# Editing a nanobody against an archaeal diphosphokinase

The target is 2-amino-4-hydroxy-6-hydroxymethyldihydropteridine diphosphokinase from Archaea.

Target sequence: MSVVYLGLGSNIGDKEGFITQALCLLSEKCEVKKQSHFYRTEPVGTLQQDWFLNCAIEAETSLDPKDLLTFIQSVERTLGRVKTEKNGPRIIDIDILLYGNEIVQTKNLIIPHPLLQDRLFVLQPMMDLNPALIHPVLKKSIQVLYKKVPKDKKVLLYK

Starting nanobody, numbered sequentially along the chain: QWQLVESGGGLVQAGGSLRLSCTASGFSVRDNATGWYRQTAGNEREWVAIIIPNGQTVYADSVKGRFTISRDNAKNTVYLQMNSLKPEDTAVYYCAADVLEDGEWIDYWGQGTPVTVSS

Folding the sequences together gives this model.
């Protein structure tokens, strides 16, 4: 069993409902150990679009990184992935943030997530889960990364 | 091979109705989210309505209450019923889907069906 951290987001329709459905489906192959609060987050970019609802989870899985990605993609397909223009609306996004201390760099999968340290909407939920967790490449805790990340985009507690 | 074919566009007077159809080949509308998008002259495409595998629907604010997306799984077809049409609904309407293929998300678009709403 490996400890993994997943980010979840939705900015269209019943956002909390889509994230809850995703968590239910993820539980088929991942044991969710901890879930962050939900946050309303300001969209990245300049397009007019609705705010996101985001959270993160800490889970355990026996799937290796490639099989975990395949499983996550099947959850996204079931809930309905939608083609977006320039960071547009999304029914559900599920990102692998961390997979234990593993470093993966393939065409289709990069772990740790390459933008984890740059995104307040990722780091804020990660602070709920494990502020002491050490990023295996940057060798800094989530708490240190959180302090450094730009705060120009709003991330507001929802529940 | 994947294919989406739209039909049902045309000229209609303001306040009128029109129904667009999108027939898919090579993938199932039951199992893949399918949506309608539109593009006005000089602008980027914008989403209009989406139906997902479990049957839930999502609408852009500009069309909510006037447009209805539905599907017929037996015909592998998605519909857009457009009521109370306004001149600002004039656009080319596209059907689109994201399909997972060998670990990659591939987007497929129809060729578009023009809709003109005259005052």
């Amino acid at each position: 069993m490996s400890v993994v951290y997943l980010g979840l987001g939705s900015n269209i329709g019943d956002k909390e409902g889509f994230i809850t459905q995703a968590l239910c489906l993820l539980s088929e192959k991942c044991e969710v150990k901890k879930q962050s609060h939900f946050y309303r987050t300001e969209p990245v970019g300049t397009l007019q679009q609705d705010w996101f609802l985001n959270c993160a989870i800490e889970a355990e899985t026996s799937l290796d990184p490639k099989d975990l990605l395949t499983f996550i993609q099947s959850v996204e397909r079931t809930l309905g992935r939608v083609k977006t223009e320039k960071n547009g609306p999304r029914i559900i996004d599920i990102d692998i943030l961390l997979y234990g201390n593993e470093i993966v760099q393939t065409k289709n999968l990069i772990i740790p997530h390459p933008l984890l340290q740059d995104r307040l909407f990722v780091l804020q939920p990660m602070m709920d889960l494990n502020p002491a967790l050490i990023h295996p490449v940057l060798k800094k805790s989530i708490q240190v990364l959180y302090k450094k990340v730009p705060k120009d985009k709003k991330v507001l507690l929802y529940k | 091979q994947w294919q989406l074919v739209e039909s049902g566009g045309g000229l209609v007077q303001a306040g009128g109705s029109l129904r667009l159809s999108c027939t898919a080949s090579g993938f199932s509308v039951r199992d893949n989210a399918t949506g309608w998008y539109r593009q006005t002259a000089g602008n980027e495409r914008e989403w209009v309505a989406i139906i997902i595998p479990n049957g839930q629907t999502v609408y852009a604010d500009s069309v909510k209450g006037r447009f209805t997306i539905s599907r017929d799984n037996a015909k592998n077809t998605v519909y857009l019923q457009m009521n109370s049409l306004k001149p600002e609904d004039t656009a080319v309407y596209y059907c689109a889907a994201d399909v997972l293929e060998d670990g990659e998300w591939i987007d497929y678009w129809g060729q578009g069906t023009p809709v003109t709403v005259s005052s």

All structures and binding effects here are computed predictions rather than measurements.

1. The first trial pairs p.Pro53Asp with p.Leu100Gly. In the binder's CDR2 loop, Pro53 grazes target residues Arg77 to Gly80, while Leu100 in CDR3 rests on the target's Gln73. Once these edits are introduced, the nanobody becomes a far weaker binder in the prediction. No reliable pose emerges. Losing a proline and adding a glycine may loosen both loops, though neither edit can be blamed alone. The start remains the working design.

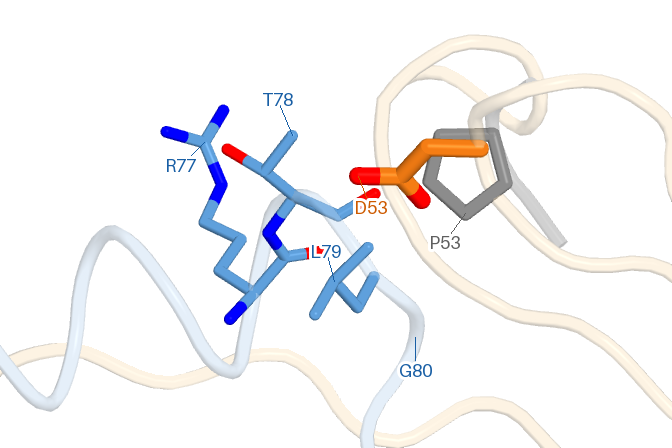
The p.Pro53Asp variant laid onto the earlier pose, with the old side chain gray, the new one orange and target residues Arg77 to Gly80 blue. In every panel, a dashed line is a polar contact in that particular model; a bond that most other predictions lack is treated as absent in the text.

2. Next come p.Val58Ile and p.Trp105Tyr. Binder Val58 in CDR2 touches target Ile12 and Phe18, and binder Trp105 in CDR3 lies against target Gln73, Glu76, Arg77 and Arg81. When both edits are applied, contact with the target should weaken. The variant cannot be placed with confidence. Both swaps are conservative, so at least one site may be sensitive to shape.

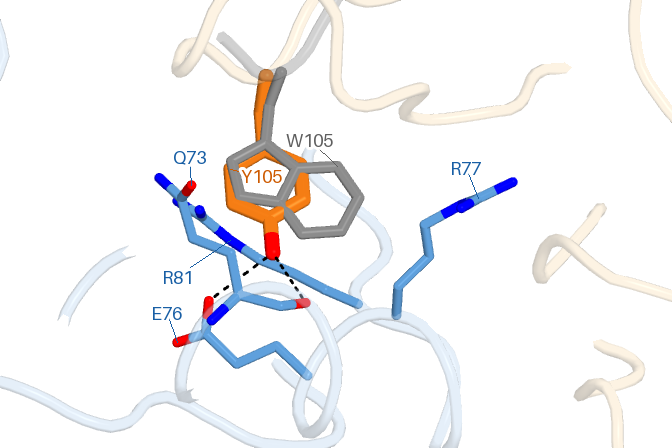
The p.Trp105Tyr edit beside target Gln73, Glu76, Arg77 and Arg81.

3. The edit p.Asn54Ile replaces a CDR2 residue that only brushes the target's Gln21. The variant's predicted affinity, set against the working design, comes out about even. The isoleucine meets target Thr78, but binder Asp98 loses its salt bridge to target Arg81 and its packing against Lys83. Gain and loss may cancel, and the edit is set aside.

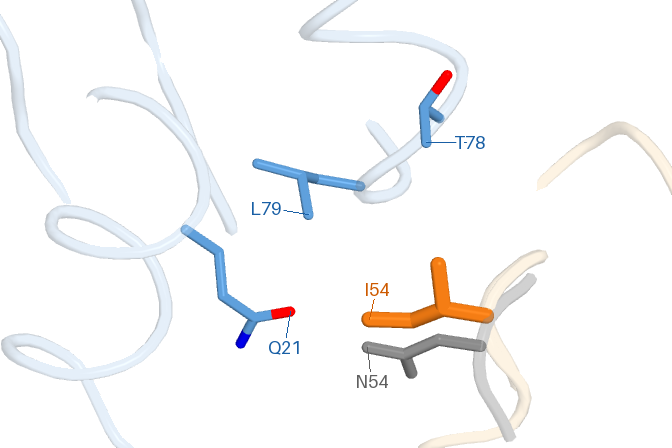
The p.Asn54Ile edit with target Gln21, Thr78 and Leu79.

4. This trial combines p.Gln56Leu and p.Trp105Gln. Binder Gln56 in CDR2 hydrogen-bonds to target Gln21, while the tryptophan covers the patch around target Arg77. The pair makes predicted binding much weaker. There is no dependable pose to inspect, but leucine cannot form a side-chain hydrogen bond and glutamine lacks a broad ring. Either loss could matter.

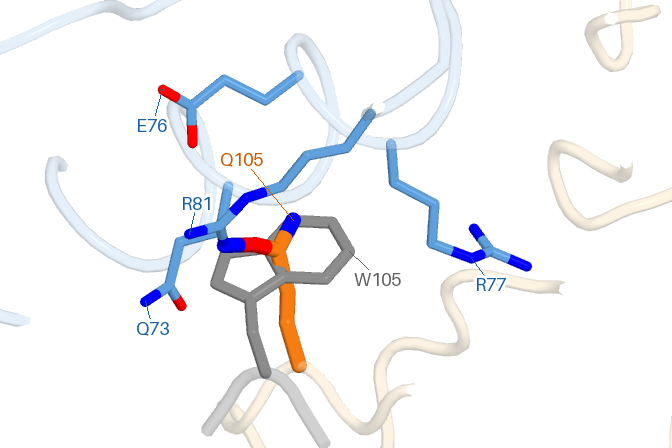
The p.Trp105Gln edit near target Gln73, Glu76, Arg77 and Arg81.

5. Here p.Trp105Asp alone changes the binder residue lying on target Gln73, Glu76, Arg77 and Arg81. In this model, it appears to leave the nanobody far worse at binding the target. No convincing pose results. Despite the nearby arginines, a small acid seems a poor substitute for a large aromatic face that can pack along their side chains.

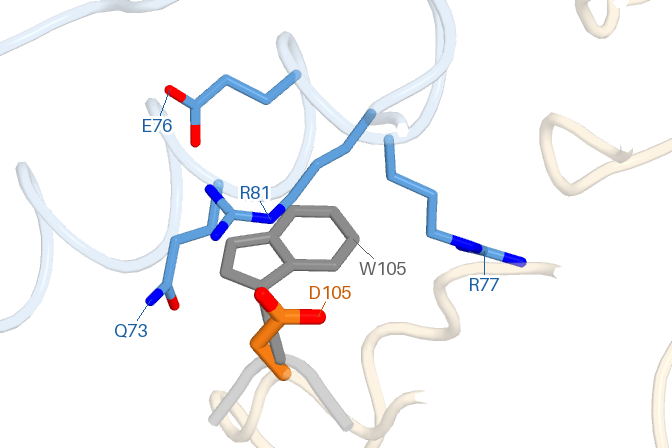
The p.Trp105Asp variant overlaid on the earlier pose, with target Gln73, Glu76, Arg77 and Arg81.

6. Both p.Ile52Asn and p.Gln56Asn fall in CDR2. The isoleucine sits against target Phe18, Leu79 and Gly80, and the glutamine bonds to target Gln21. Once the pair is introduced, the nanobody is expected to become a much weaker binder. Its placement is uncertain, so contacts cannot say which edit is responsible.

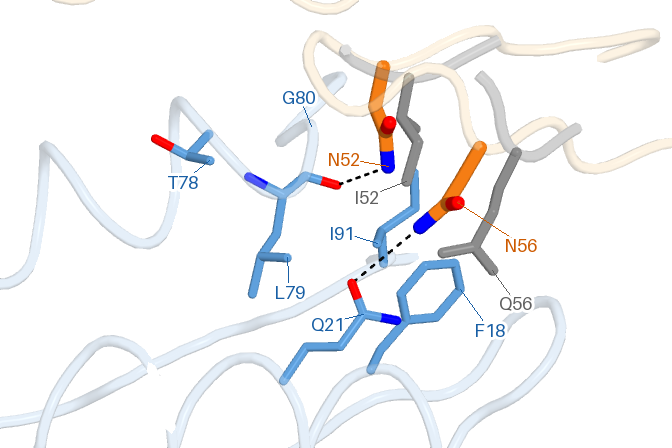
The p.Ile52Asn and p.Gln56Asn edits with target Phe18, Gln21, Leu79 and Gly80.

7. Now p.Ile52Asn is tried alone, at the position touching target Phe18, Leu79 and Gly80. When it is applied, modelled contact with the target should strengthen greatly. The asparagine stays against target Leu79 and hydrogen-bonds to its backbone, which probably outweighs the lost packing between binder Asp98 and target Lys83. This points to p.Gln56Asn as the liability in trial 6, perhaps because its shorter side chain lacks reach. The p.Ile52Asn variant becomes the working design.

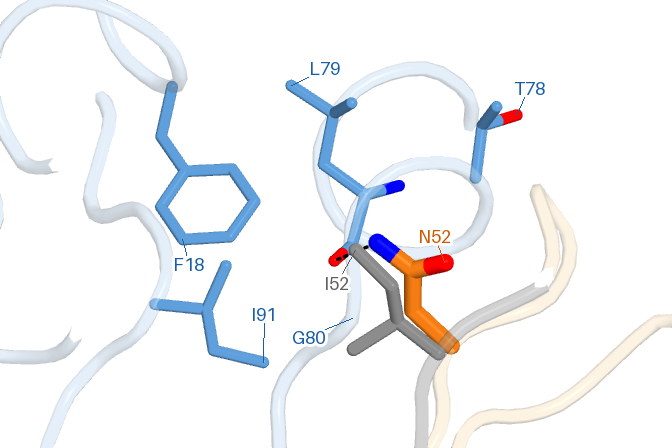
The p.Ile52Asn edit among target Phe18, Leu79 and Gly80.

8. This trial joins p.Asn54Ile to p.Leu100Ser. Binder Asn54 now skims target Gln21, Thr78 and Leu79, and binder Leu100 leans on target Gln73. The variant's predicted affinity, set against the working design, comes out ahead. The isoleucine packs against target Gln21, the serine finds no lasting partner, and the pose shifts. In the binder's framework, Tyr37 gains packing and a backbone hydrogen bond with target Lys83, and Trp47 reaches target Val82. Contacts with target Gln73 and Gly80 fall away. The new seating may explain the gain, and both edits are carried forward.

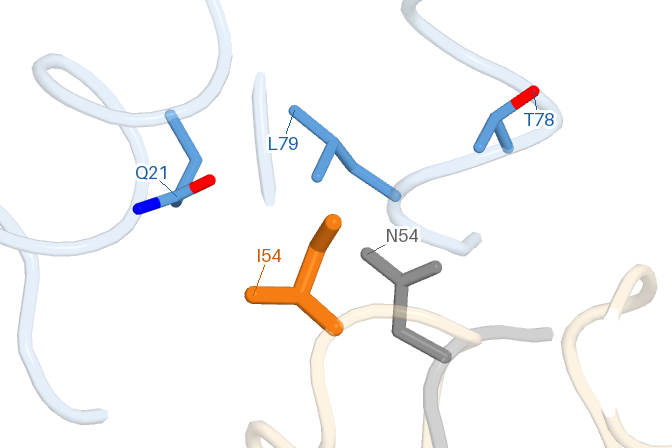
The p.Asn54Ile edit beside target Gln21, Thr78 and Leu79.

9. In CDR1, p.Arg30Ser and p.Asn32Tyr replace residues with no consistent target contact. Together they make computed binding stronger. Neither new residue holds a contact either, so the interface does not explain the result. An indirect effect on loop shape or charge is possible. Both edits join the working design.

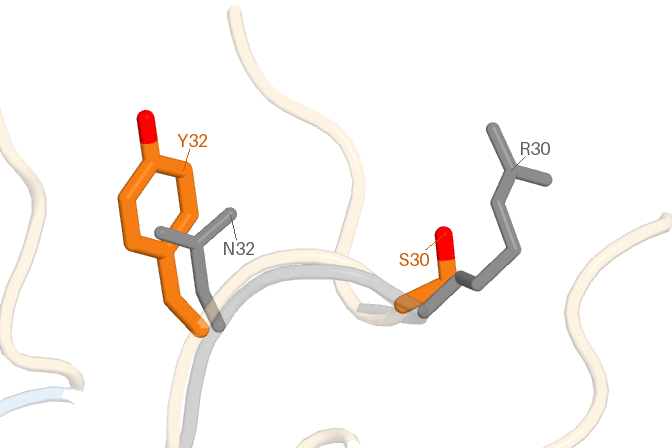
The p.Arg30Ser and p.Asn32Tyr edits, with no target residue close enough to draw.

10. Next are p.Ile54Pro and p.Asp107Ile. Binder Ile54 touches target Gln21, while Asp107 in CDR3 forms salt bridges with target Arg77, Arg81 and Lys83. In this model, the edits appear to leave the nanobody worse at binding. The proline meets target Gln21 and Leu79, but the new isoleucine has no stable partner, and some packing on target Lys83, Thr84 and Ile91 disappears. Lost charge pairing is a plausible cause, though this trial does not isolate it.

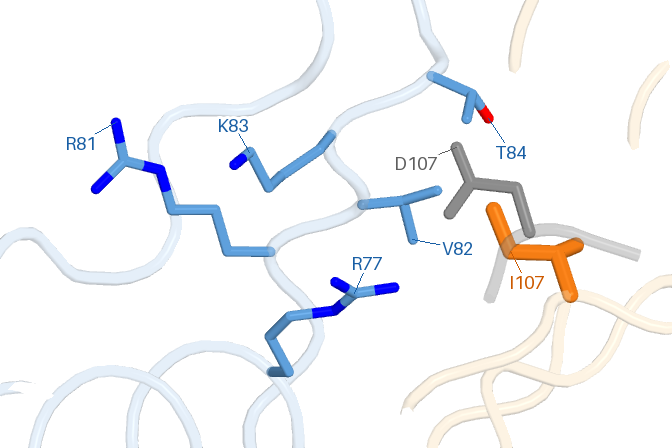
The p.Asp107Ile edit with target Arg77, Arg81 and Lys83.

11. The edits p.Asp98Trp and p.Asp107Ile replace CDR3 aspartates that each pair with target Arg77, Arg81 and Lys83. Once they are introduced, the nanobody becomes a far weaker predicted binder. No trustworthy pose is found. Hydrophobic side chains in place of both acids probably leave this positive patch without suitable partners.

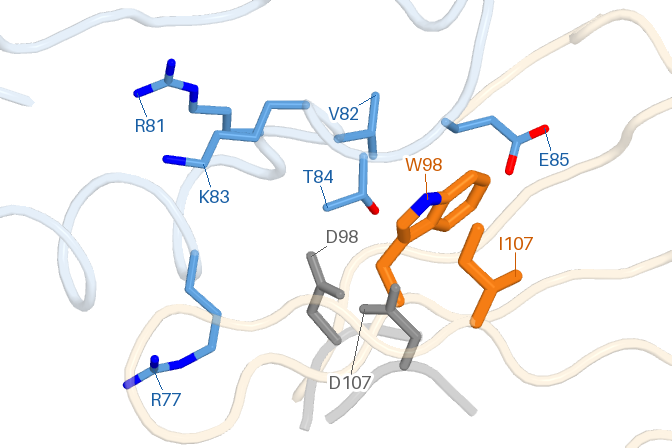
The p.Asp98Trp and p.Asp107Ile edits near target Arg77, Arg81 and Lys83.

12. This trial tests p.Ile50Phe with p.Asp98Asn. Binder Ile50 in CDR2 nestles against target Val82 and Ile91, and the aspartate bridges to the positive patch. When these edits are applied, contact with the target should weaken sharply. The phenylalanine touches target Gly80 and Ile91, while the asparagine only grazes target Arg77 and Arg81. Binder Tyr37 trades target Lys83 for Val82, which binder Trp47 releases, and binder Glu44 gains a salt bridge to target Lys86. Added bulk, lost charge or both could explain the drop.

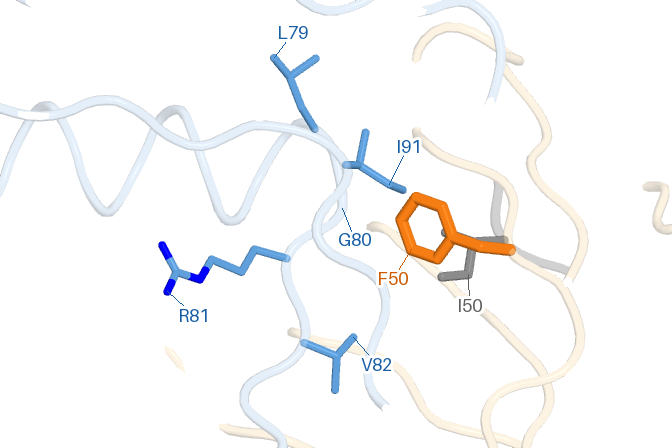
The p.Ile50Phe edit beside target Gly80, Val82 and Ile91.

13. Here p.Asn52Ile accompanies p.Pro53Val. Binder Asn52 bonds to the backbone of target Leu79, and binder Pro53 rests on target Thr78. The variant's modelled affinity, set against the working design, comes out far behind. The isoleucine touches target Phe18 and Leu79 without that bond, and the valine scarcely reaches Thr78. Binder Gln56 and Val58 also lose their respective contacts with target Gly17 and Ile91. The missing hydrogen bond at position 52 fits trial 7, though removing the proline may contribute.

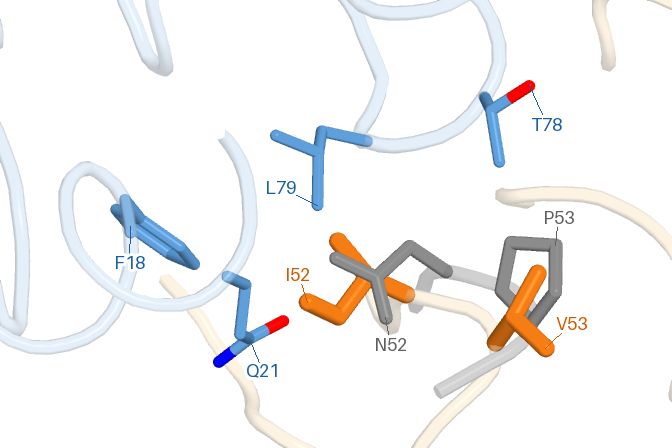
The p.Asn52Ile and p.Pro53Val edits with target Phe18, Thr78 and Leu79.

14. The pair p.Asn52Tyr and p.Asp107Asn alters the binder's partners for the target's Leu79 backbone and positive patch. It makes predicted binding much weaker. The pose is unresolved. Tyrosine may be too large for the site, and asparagine keeps roughly the shape of aspartate without its charge.

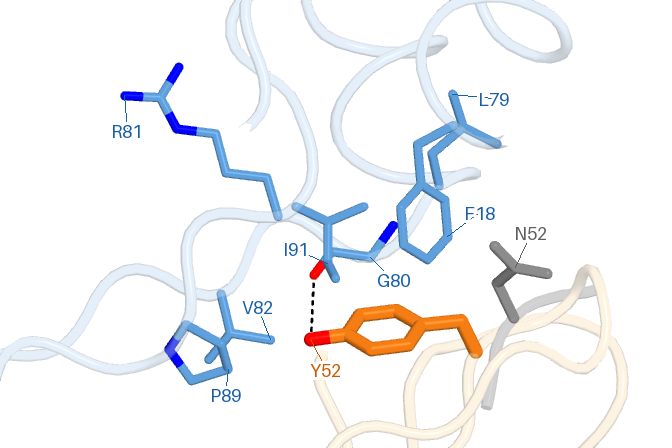
The p.Asn52Tyr edit among target Phe18, Leu79, Gly80 and Ile91.

15. The single edit p.Asp107Ala changes an acid paired with target Arg77, Arg81 and Lys83. In this model, it appears to leave the nanobody far worse at binding. The alanine makes no sustained contact, and binder Tyr37 and Trp47 let go of target Lys83 and Val82, respectively. New contacts from binder Trp47, Ile50 and Asp98 apparently cannot replace the salt bridges, which may also steady the pose.

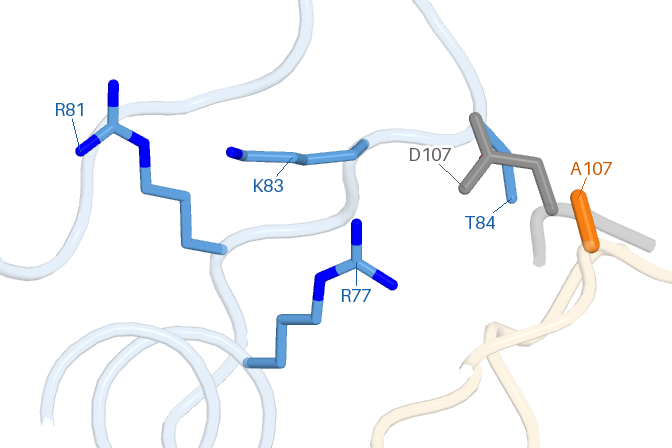
The p.Asp107Ala edit near target Arg77, Arg81, Lys83 and Thr84.

The best design overall comes from trial 9 and carries p.Arg30Ser, p.Asn32Tyr, p.Ile52Asn, p.Asn54Ile and p.Leu100Ser. It is predicted to bind far better than the start, with a confidently modelled interface.

Final sequence: QWQLVESGGGLVQAGGSLRLSCTASGFSVSDYATGWYRQTAGNEREWVAIINPIGQTVYADSVKGRFTISRDNAKNTVYLQMNSLKPEDTAVYYCAADVSEDGEWIDYWGQGTPVTVSS

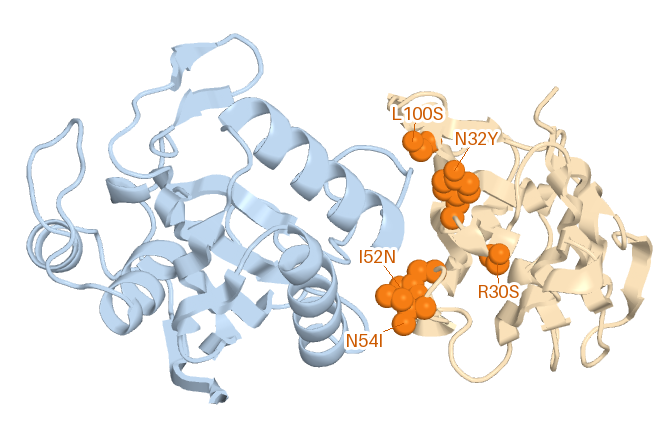
The whole final complex, with the target pale blue, the binder pale orange and side chains that differ from the start as orange spheres.

So what does this target want? The predictions favor acids at binder positions 98 and 107, facing target Arg77, Arg81 and Lys83, with the clearest evidence at 107. They favor a small hydrogen-bonding asparagine at binder position 52, beside the target's Leu79 backbone, and a broad tryptophan at 105, against target Ser74 and Arg77. Glutamine suits binder position 56, where it reaches the backbone of target Gly17.

Around these, the best model uses binder Trp47, Ile50 and Val58 to cover a hydrophobic surface of target Ile12, Phe18, Val82, Pro89 and Ile91, while binder Tyr37, Ala96 and Trp109 pack around target Lys83.

The predictions argue against neutralizing the binder's two key aspartates, shrinking Trp105, shortening Gln56 or returning position 52 to isoleucine. Replacing binder Pro53 or enlarging Ile50 also looks risky, although those changes appear only alongside other edits.